# Recognition of a TPP-binding domain by a helical minibinder

An arginine near the end of the target chain places a positive charge beside a largely hydrophobic, helical surface. The target is the N-terminal TPP-binding domain of a thiamine pyrophosphate enzyme from Burkholderiales, and the binder has 64 residues. All structures and binding effects here are computed, and however plausible, none has been measured.

Target sequence: MSSVNLQPFSIPASACVEALARNRVDHVVTVPDWVQLALHQRLEAGVPEVKLVGCCSENQVVTVAAGLTLGGKRPLLMMQNQGLYNCMNTLRAVCLDAQMPLVFMVGQFGREYANLGQPSTASRRTMVRIMEPLLGAIKVPFLCLDSEADLVRMDEAYALAHTQRTAVVLLVSAPMAWR

Starting binder: MSKYDKITEEQFQELIELAKKLSLENTVEIAYVAFTEAANDPDKSTAGYAYRQLKNLLEEIINS

A model of the two together, with the target as the first chain:
């Protein structure tokens, strides 16, 4: 389905599935994300040990993931950048007040190809360039996934989220590759 | 270092242990109720309130 293969930036969905398994992720709670569509389709087709949970809003993603975490599960929250903007208040209540360790994987939807390999703050798109400064302002750690080699940062995100008991955001720069 | 309330590791583990006594579905529902209310009320915007509210909701369902 995707006609885009932006090496070195596009992360293969198969590598993401391996990263989920390595981090013992058992649920992916999502509002579907165009940037991460290749991963979403694999999850819909079935990934062993992983349940895909679709929600009607990103606020619901955050509360469902909080409950899963309380219930001893290990979710990954998937959404696009505008979805994170839409659920910032719920993120504050769940992660900053109640200190739930949640890892968000957020597609930088609308990031222009010319910006790949440069700072996201240099993007022509407001939707892209304000993400990192906003996360900094609310003191939510983030790590960029700009290539397949960066997938080890998912491991770092889970460790950081649980050590600090807070939200940690993984930012996906380019549409995922279908392989 | 922090001047604000924190949920201690002991308190957080207490919530986890209470949640083990419930179905996953009930735990998800409790989180929905708690955080929908907390999002809209400044008096509920502290770690201490979050801990007490979650504990109370978990205990109510356990004891029903």
């Amino acid at each position: 389905m995707s006609s885009v293969n932006l090496q070195p930036f596009s992360i293969p969905a198969s590598a993401c599935v391996e990263a989920l398994a390595r981090n013992r992720v058992d649920h992916v709670v999502t509002v579907p994300d165009w940037v991460q569509l290749a991963l979403h389709q694999r999850l819909e087709a079935g990934v062993p040990e992983v349940k895909l949970v679709g929600c009607c809003s990103e606020n619901q993603v955050v509360t469902v993931a909080a409950g899963l975490t309380l219930g001893g599960k290990r979710p990954l929250l998937m959404m696009q950048n505008q979805g994170l903007y839409n659920c910032m208040n719920t993120l504050r209540a769940v992660c900053l007040d109640a200190q739930m360790p949640l890892v968000f994987m957020v597609g930088q939807f609308g990031r222009e190809y010319a910006n790949l390999g440069q700072p996201s703050t240099a993007s022509r798109r407001t939707m892209v360039r304000i993400m990192e400064p906003l996360l900094g302002a609310i003191k939510v750690p983030f790590l960029c996934l700009d290539s397949e080699a960066d997938l080890v940062r998912m491991d770092e995100a889970y460790a950081l989220a649980h050590t600090q008991r807070t939200a940690v955001v993984l930012l996906v720069s380019a549409p995922m590759a279908w392989r | 270092m922090s001047k604000y309330d924190k949920i201690t590791e002991e308190q957080f583990q207490e919530l986890i242990e209470l949640a083990k006594k419930l179905s996953l579905e009930n735990t998800v529902e409790i989180a929905y109720v708690a955080f929908t209310e907390a999002a809209n009320d400044p008096d509920k915007s502290t770690a201490g309130y979050a801990y007490r509210q979650l504990k109370n909701l978990l205990e109510e369902i356990i004891n029903s």

The binder's first helix lies over target Leu70, Met100, Pro101 and that arginine, Arg165. Its second crosses the target helix bearing Thr63 to Leu68 and continues toward Arg92. Each mutant is built on the current lead, initially the starting binder, and compared with it.

## The Leu70 patch and the arginines

The p.Ala19Phe variant is predicted to bind less strongly. The ring rests on target Leu70, as the alanine does, but binder Ile7 and Ala50 lose target Ala98. Although contacts form elsewhere, the extra bulk may shift the binder unfavorably.

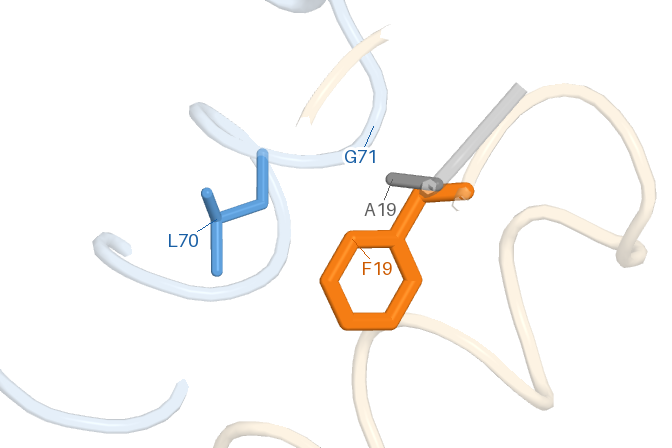
The p.Ala19Phe swap beside target Leu70 and Gly71, with the old side chain gray, the new one orange and target residues blue. Dashes in these pictures mark polar contacts in a single prediction; only those that persist from model to model count as bonds in the text.

With p.Ser45Lys, the binder is expected to bind the target less avidly. The loop serine hydrogen-bonds to target Arg92 and Asp97, whereas lysine keeps only a backbone bond to Arg92. A long, positive side chain seems a poor neighbor for this arginine.

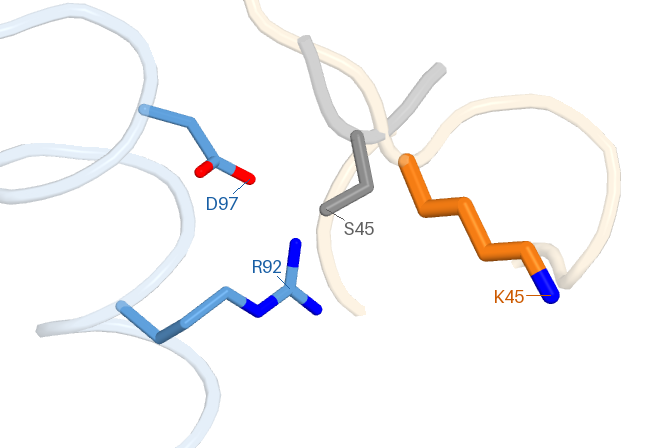
The p.Ser45Lys swap with target Arg92 and Asp97.

Following p.Phe12Glu, the complex is predicted to be far less stable. Phenylalanine packs against target Met100, Pro101 and Arg165. Glutamate trades this for a salt bridge to Arg165, while binder Glu9 loses its own. Rearranging the charge pairing apparently cannot repay the lost hydrophobic cover.

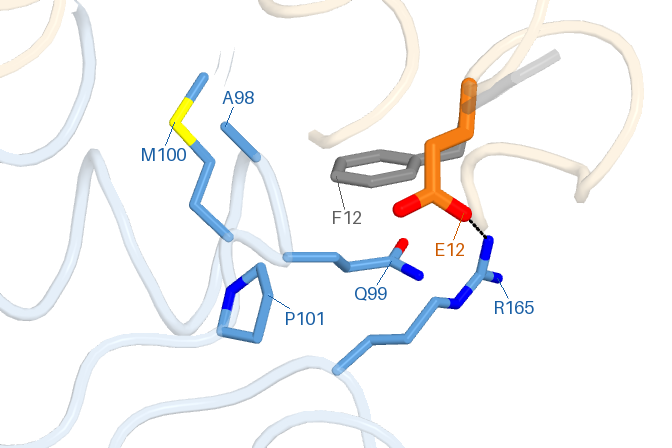
The p.Phe12Glu swap among target Ala98, Gln99, Met100, Pro101 and Arg165.

## The face of the second helix

For this binder, p.Val28Glu/p.Ala38Tyr/p.Ser45Glu is expected to hinder binding greatly. No reliable binding arrangement emerges. Val28 ordinarily sits against target Val64, Gly67 and Leu68, where burying a carboxylate should be costly, but the other swaps may also contribute.

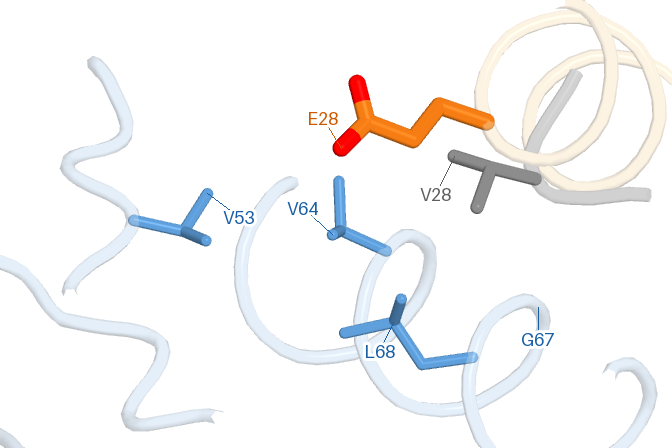
The p.Val28Glu swap, laid onto the current lead's pose, near target Val53, Val64, Gly67 and Leu68.

With p.Tyr32His, this binder is predicted to grip the target better. Tyrosine only grazes target Thr63, while histidine packs against it and forms a hydrogen bond. The smaller ring seems to put a polar nitrogen within reach of the threonine. This mutant becomes the current lead.

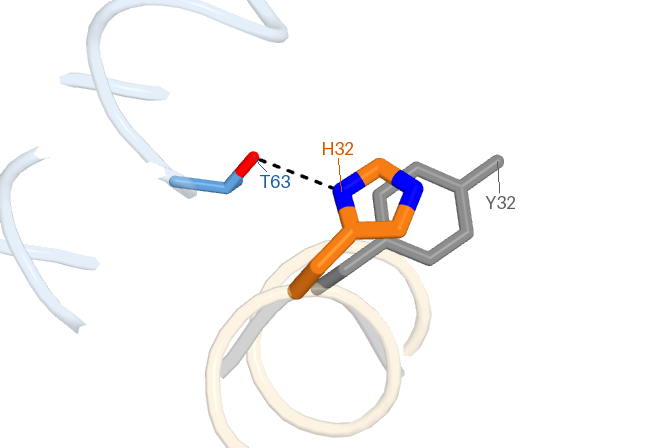
The p.Tyr32His swap beside target Thr63.

## The N-terminal loop and central surface

The p.Lys6Glu/p.Ile7Leu variant is computed to bind less strongly. Both positions keep their contacts, including backbone bonds from residue 7 to target Gln99 and Arg165. However, binder Ser45 loses target Asp97 and binder Ala50 loses target Ala98, suggesting a small displacement that cannot be assigned to either swap.

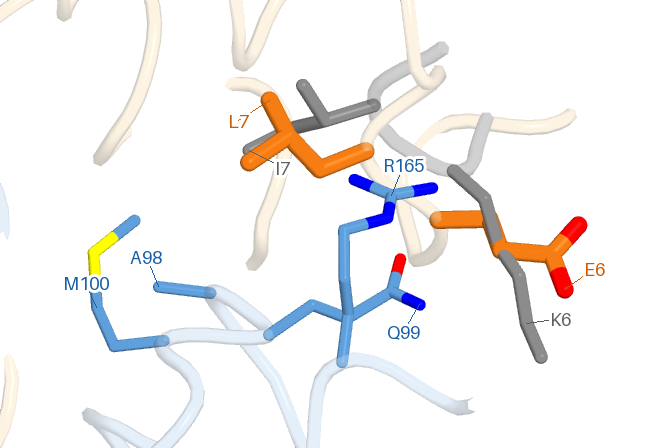
The p.Lys6Glu/p.Ile7Leu swaps near target Ala98, Gln99, Met100 and Arg165.

With p.Ala31His, the binder is predicted to bind much less avidly. Alanine lies lightly against target Thr63, Ala66 and Gly67, and with histidine the model finds no convincing placement. The helices probably approach too closely here to admit a ring.

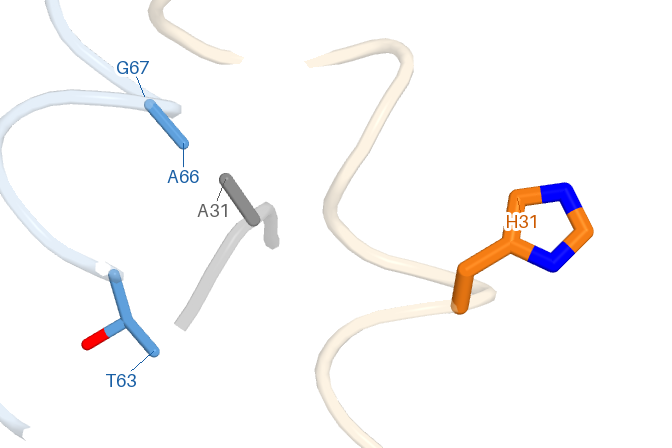
The p.Ala31His swap, laid onto the current lead's pose, facing target Thr63, Ala66 and Gly67.

Following p.Thr8Glu/p.Ser45Gln/p.Leu54Phe, the modelled complex is far less stable. Residue 8 still just brushes target Arg165, and Phe54 gains packing on target Leu70. Gln45 lacks serine's hydrogen bonds to target Arg92 and Asp97, a plausible cost, though the swaps are not separated.

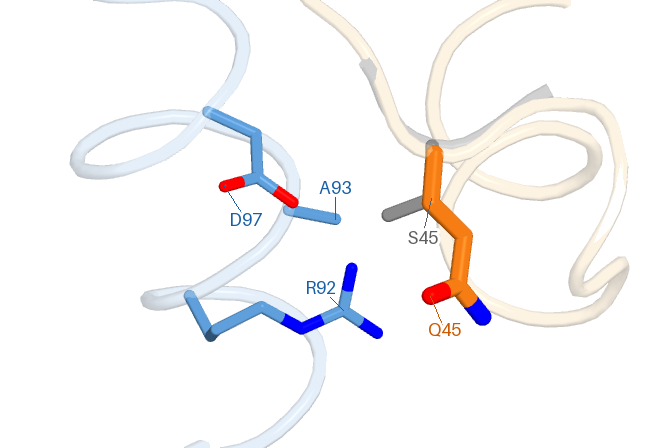
The p.Ser45Gln swap with target Arg92, Ala93 and Asp97.

For this binder, p.Phe12Val/p.His32Ser/p.Leu54Ile is predicted to hinder binding severely. Valine scarcely reaches the target Met100 patch, serine touches target Thr63 without hydrogen-bonding, and Ile54 has no lasting contact. Binder Glu9 also loses its salt bridge. The result fits the earlier losses and gains at positions 12 and 32 without isolating either.

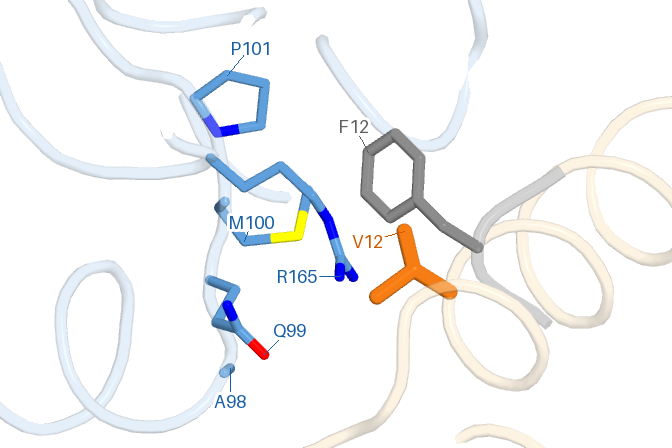
The p.Phe12Val swap among target Ala98, Gln99, Met100, Pro101 and Arg165.

## Around Gly67 and Val94

With p.Thr27Val/p.Ala47Pro, this binder is expected to grip the target better. Valine replaces threonine's hydroxyl with a methyl group and packs on target Gly67 as well as Leu70, which suits that nonpolar surface. Pro47, like the alanine, makes only glancing contact, though it might stiffen the start of the third helix. Binder Ile7 also gains packing on target Gln99. Both swaps enter the current lead, with the credit unresolved.

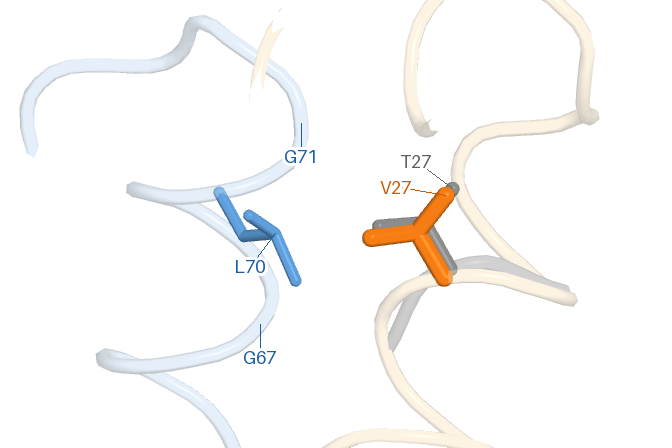
The p.Thr27Val swap against target Gly67, Leu70 and Gly71.

The p.Phe35Leu/p.Asn40Ala/p.Leu54Tyr variant is predicted to bind less strongly. Phe35 spans target Ala66, Ala93, Val94, Ala98 and Met100, while leucine reaches only Thr63 and Val94. Ala40 gives up a faint contact with target Asn89, and Tyr54 settles on Met100. Any of these changes could be responsible.

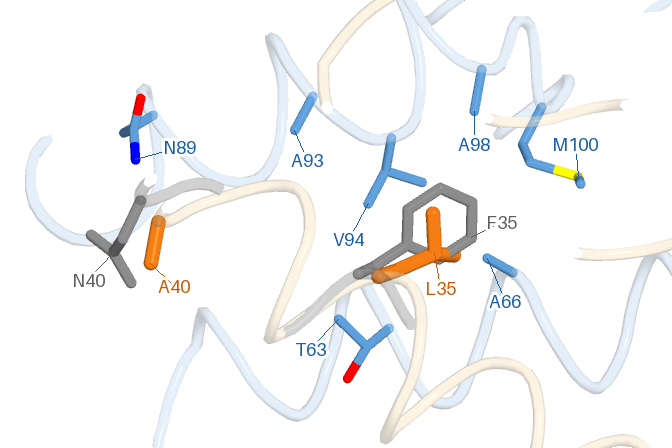
The p.Phe35Leu/p.Asn40Ala swaps near target Thr63, Ala66, Asn89, Ala93, Val94, Ala98 and Met100.

## The edges and the hydrophobic groove

With p.Ser45Arg, the binder is expected to bind less avidly. Serine's hydrogen bond to target Arg92 gives way to packing that brings positive charges together. Repulsion is a likely contributor, but since every longer replacement so far belongs to a weaker predicted design, serine's compactness may matter too.

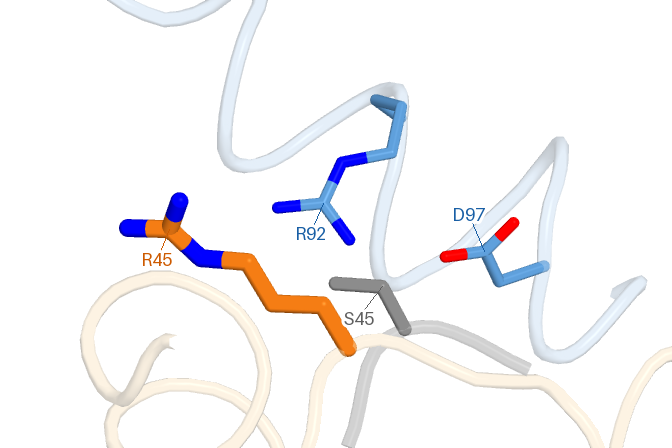
The p.Ser45Arg swap with target Arg92 and Asp97.

Following p.Leu15Ser/p.Leu24Val, the complex is computed to be much less stable. Leu24 reaches target Leu68, Gly71 and Lys73, but the shorter valine retains only Lys73. Residue 15 merely skims target Leu70 in either form, yet its change of polarity could also count.

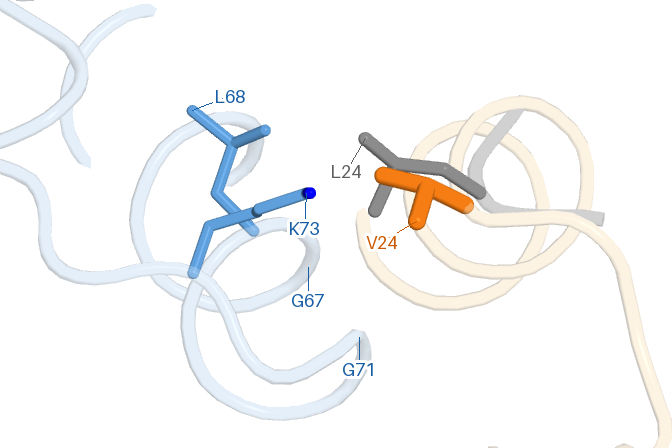
The p.Leu24Val swap near target Gly67, Leu68, Gly71 and Lys73.

For this binder, p.Lys6Ala/p.Glu9Asp/p.Phe35Leu is predicted to help binding. Ala6 largely withdraws from target Gln99, Asp9 keeps the salt bridge to target Arg165, and Leu35 packs only on target Val94. Binder Ala39 loses its backbone bond to target Arg92 but gains Thr90, and binder Pro47 gains target Asp97. The binder may be reseating, though the contacts do not clearly explain the gain. All three swaps join the current lead, so leucine at 35 is at least tolerated in this company.

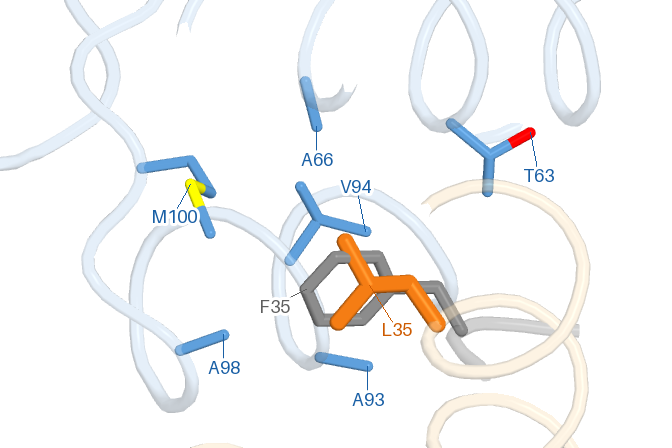
The p.Phe35Leu swap among target Thr63, Ala66, Ala93, Val94, Ala98 and Met100.

With p.Val27Ser/p.His32Tyr/p.Leu35Phe, this binder is modelled to grip the target worse. Ser27 still meets target Leu70, and Phe35 recovers broad packing around target Val94, but Tyr32 forfeits the hydrogen bond to target Thr63. That loss agrees with the earlier single swap, although the others may share the blame.

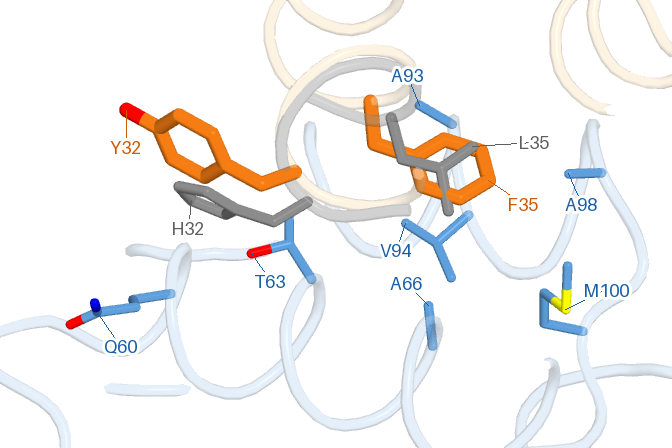
The p.His32Tyr/p.Leu35Phe swaps near target Gln60, Thr63, Ala66, Ala93, Val94, Ala98 and Met100.

The p.Leu15Gln variant is predicted to bind far less strongly. Both side chains make only marginal contact with target Leu70, yet binder Phe12 loses target Met100 and binder Ile7 loses target Ala98. Leu15 may act indirectly, supporting the binder's hydrophobic core in a way that neither glutamine nor serine can.

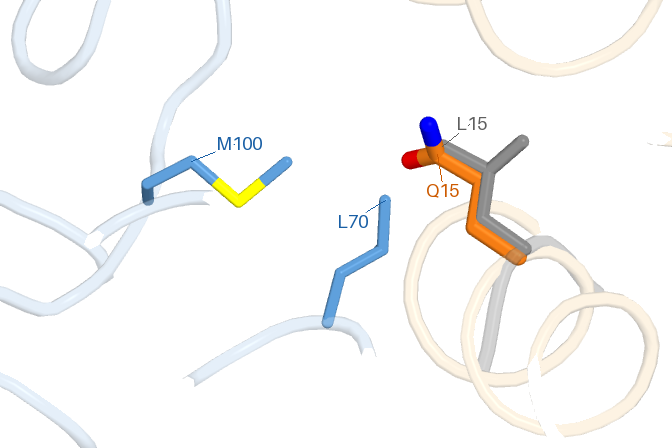
The p.Leu15Gln swap near target Leu70 and Met100.

## The assembled interface

The best design carries p.Lys6Ala/p.Glu9Asp/p.Thr27Val/p.Tyr32His/p.Phe35Leu/p.Ala47Pro. Its interface is modelled with confidence, and it is predicted to bind far better than the starting binder.

Final binder: MSKYDAITDEQFQELIELAKKLSLENVVEIAHVALTEAANDPDKSTPGYAYRQLKNLLEEIINS

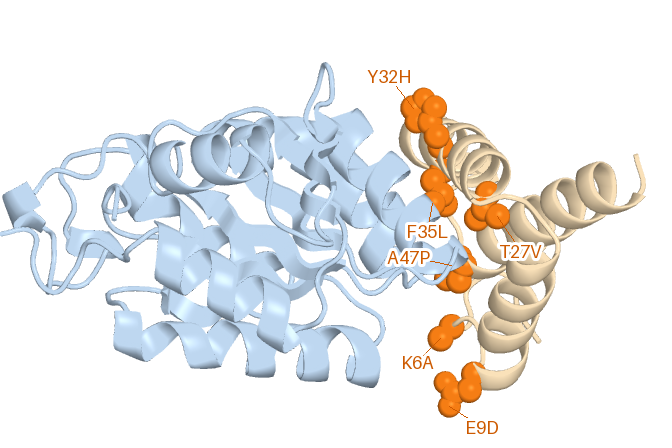
The whole final complex, with the target pale blue, the binder pale orange and side chains that differ from the start as orange spheres.

The predictions favor a closely fitted hydrophobic face. Binder Phe12 covers target Met100, Pro101 and Arg165, while binder Ile16, Ala19, Leu24, Val27 and Val28 enclose the target stretch around Gly67 and Leu70. Position 31 appears to need a small side chain and position 15 a hydrophobic one. Position 35 accepts leucine or phenylalanine against target Val94, depending on the accompanying swaps.

The favored polar partners are histidine at 32 for target Thr63, serine at 45 for target Arg92 and an acidic residue at 9 for target Arg165, alongside backbone bonds from Ile7 to target Gln99 and Arg165. The models argue against rings at 19 or 31, long or positive side chains at 45, and polar replacements at 12 or 15. With less certainty, they also discourage a charge at 28 or a shorter side chain at 24.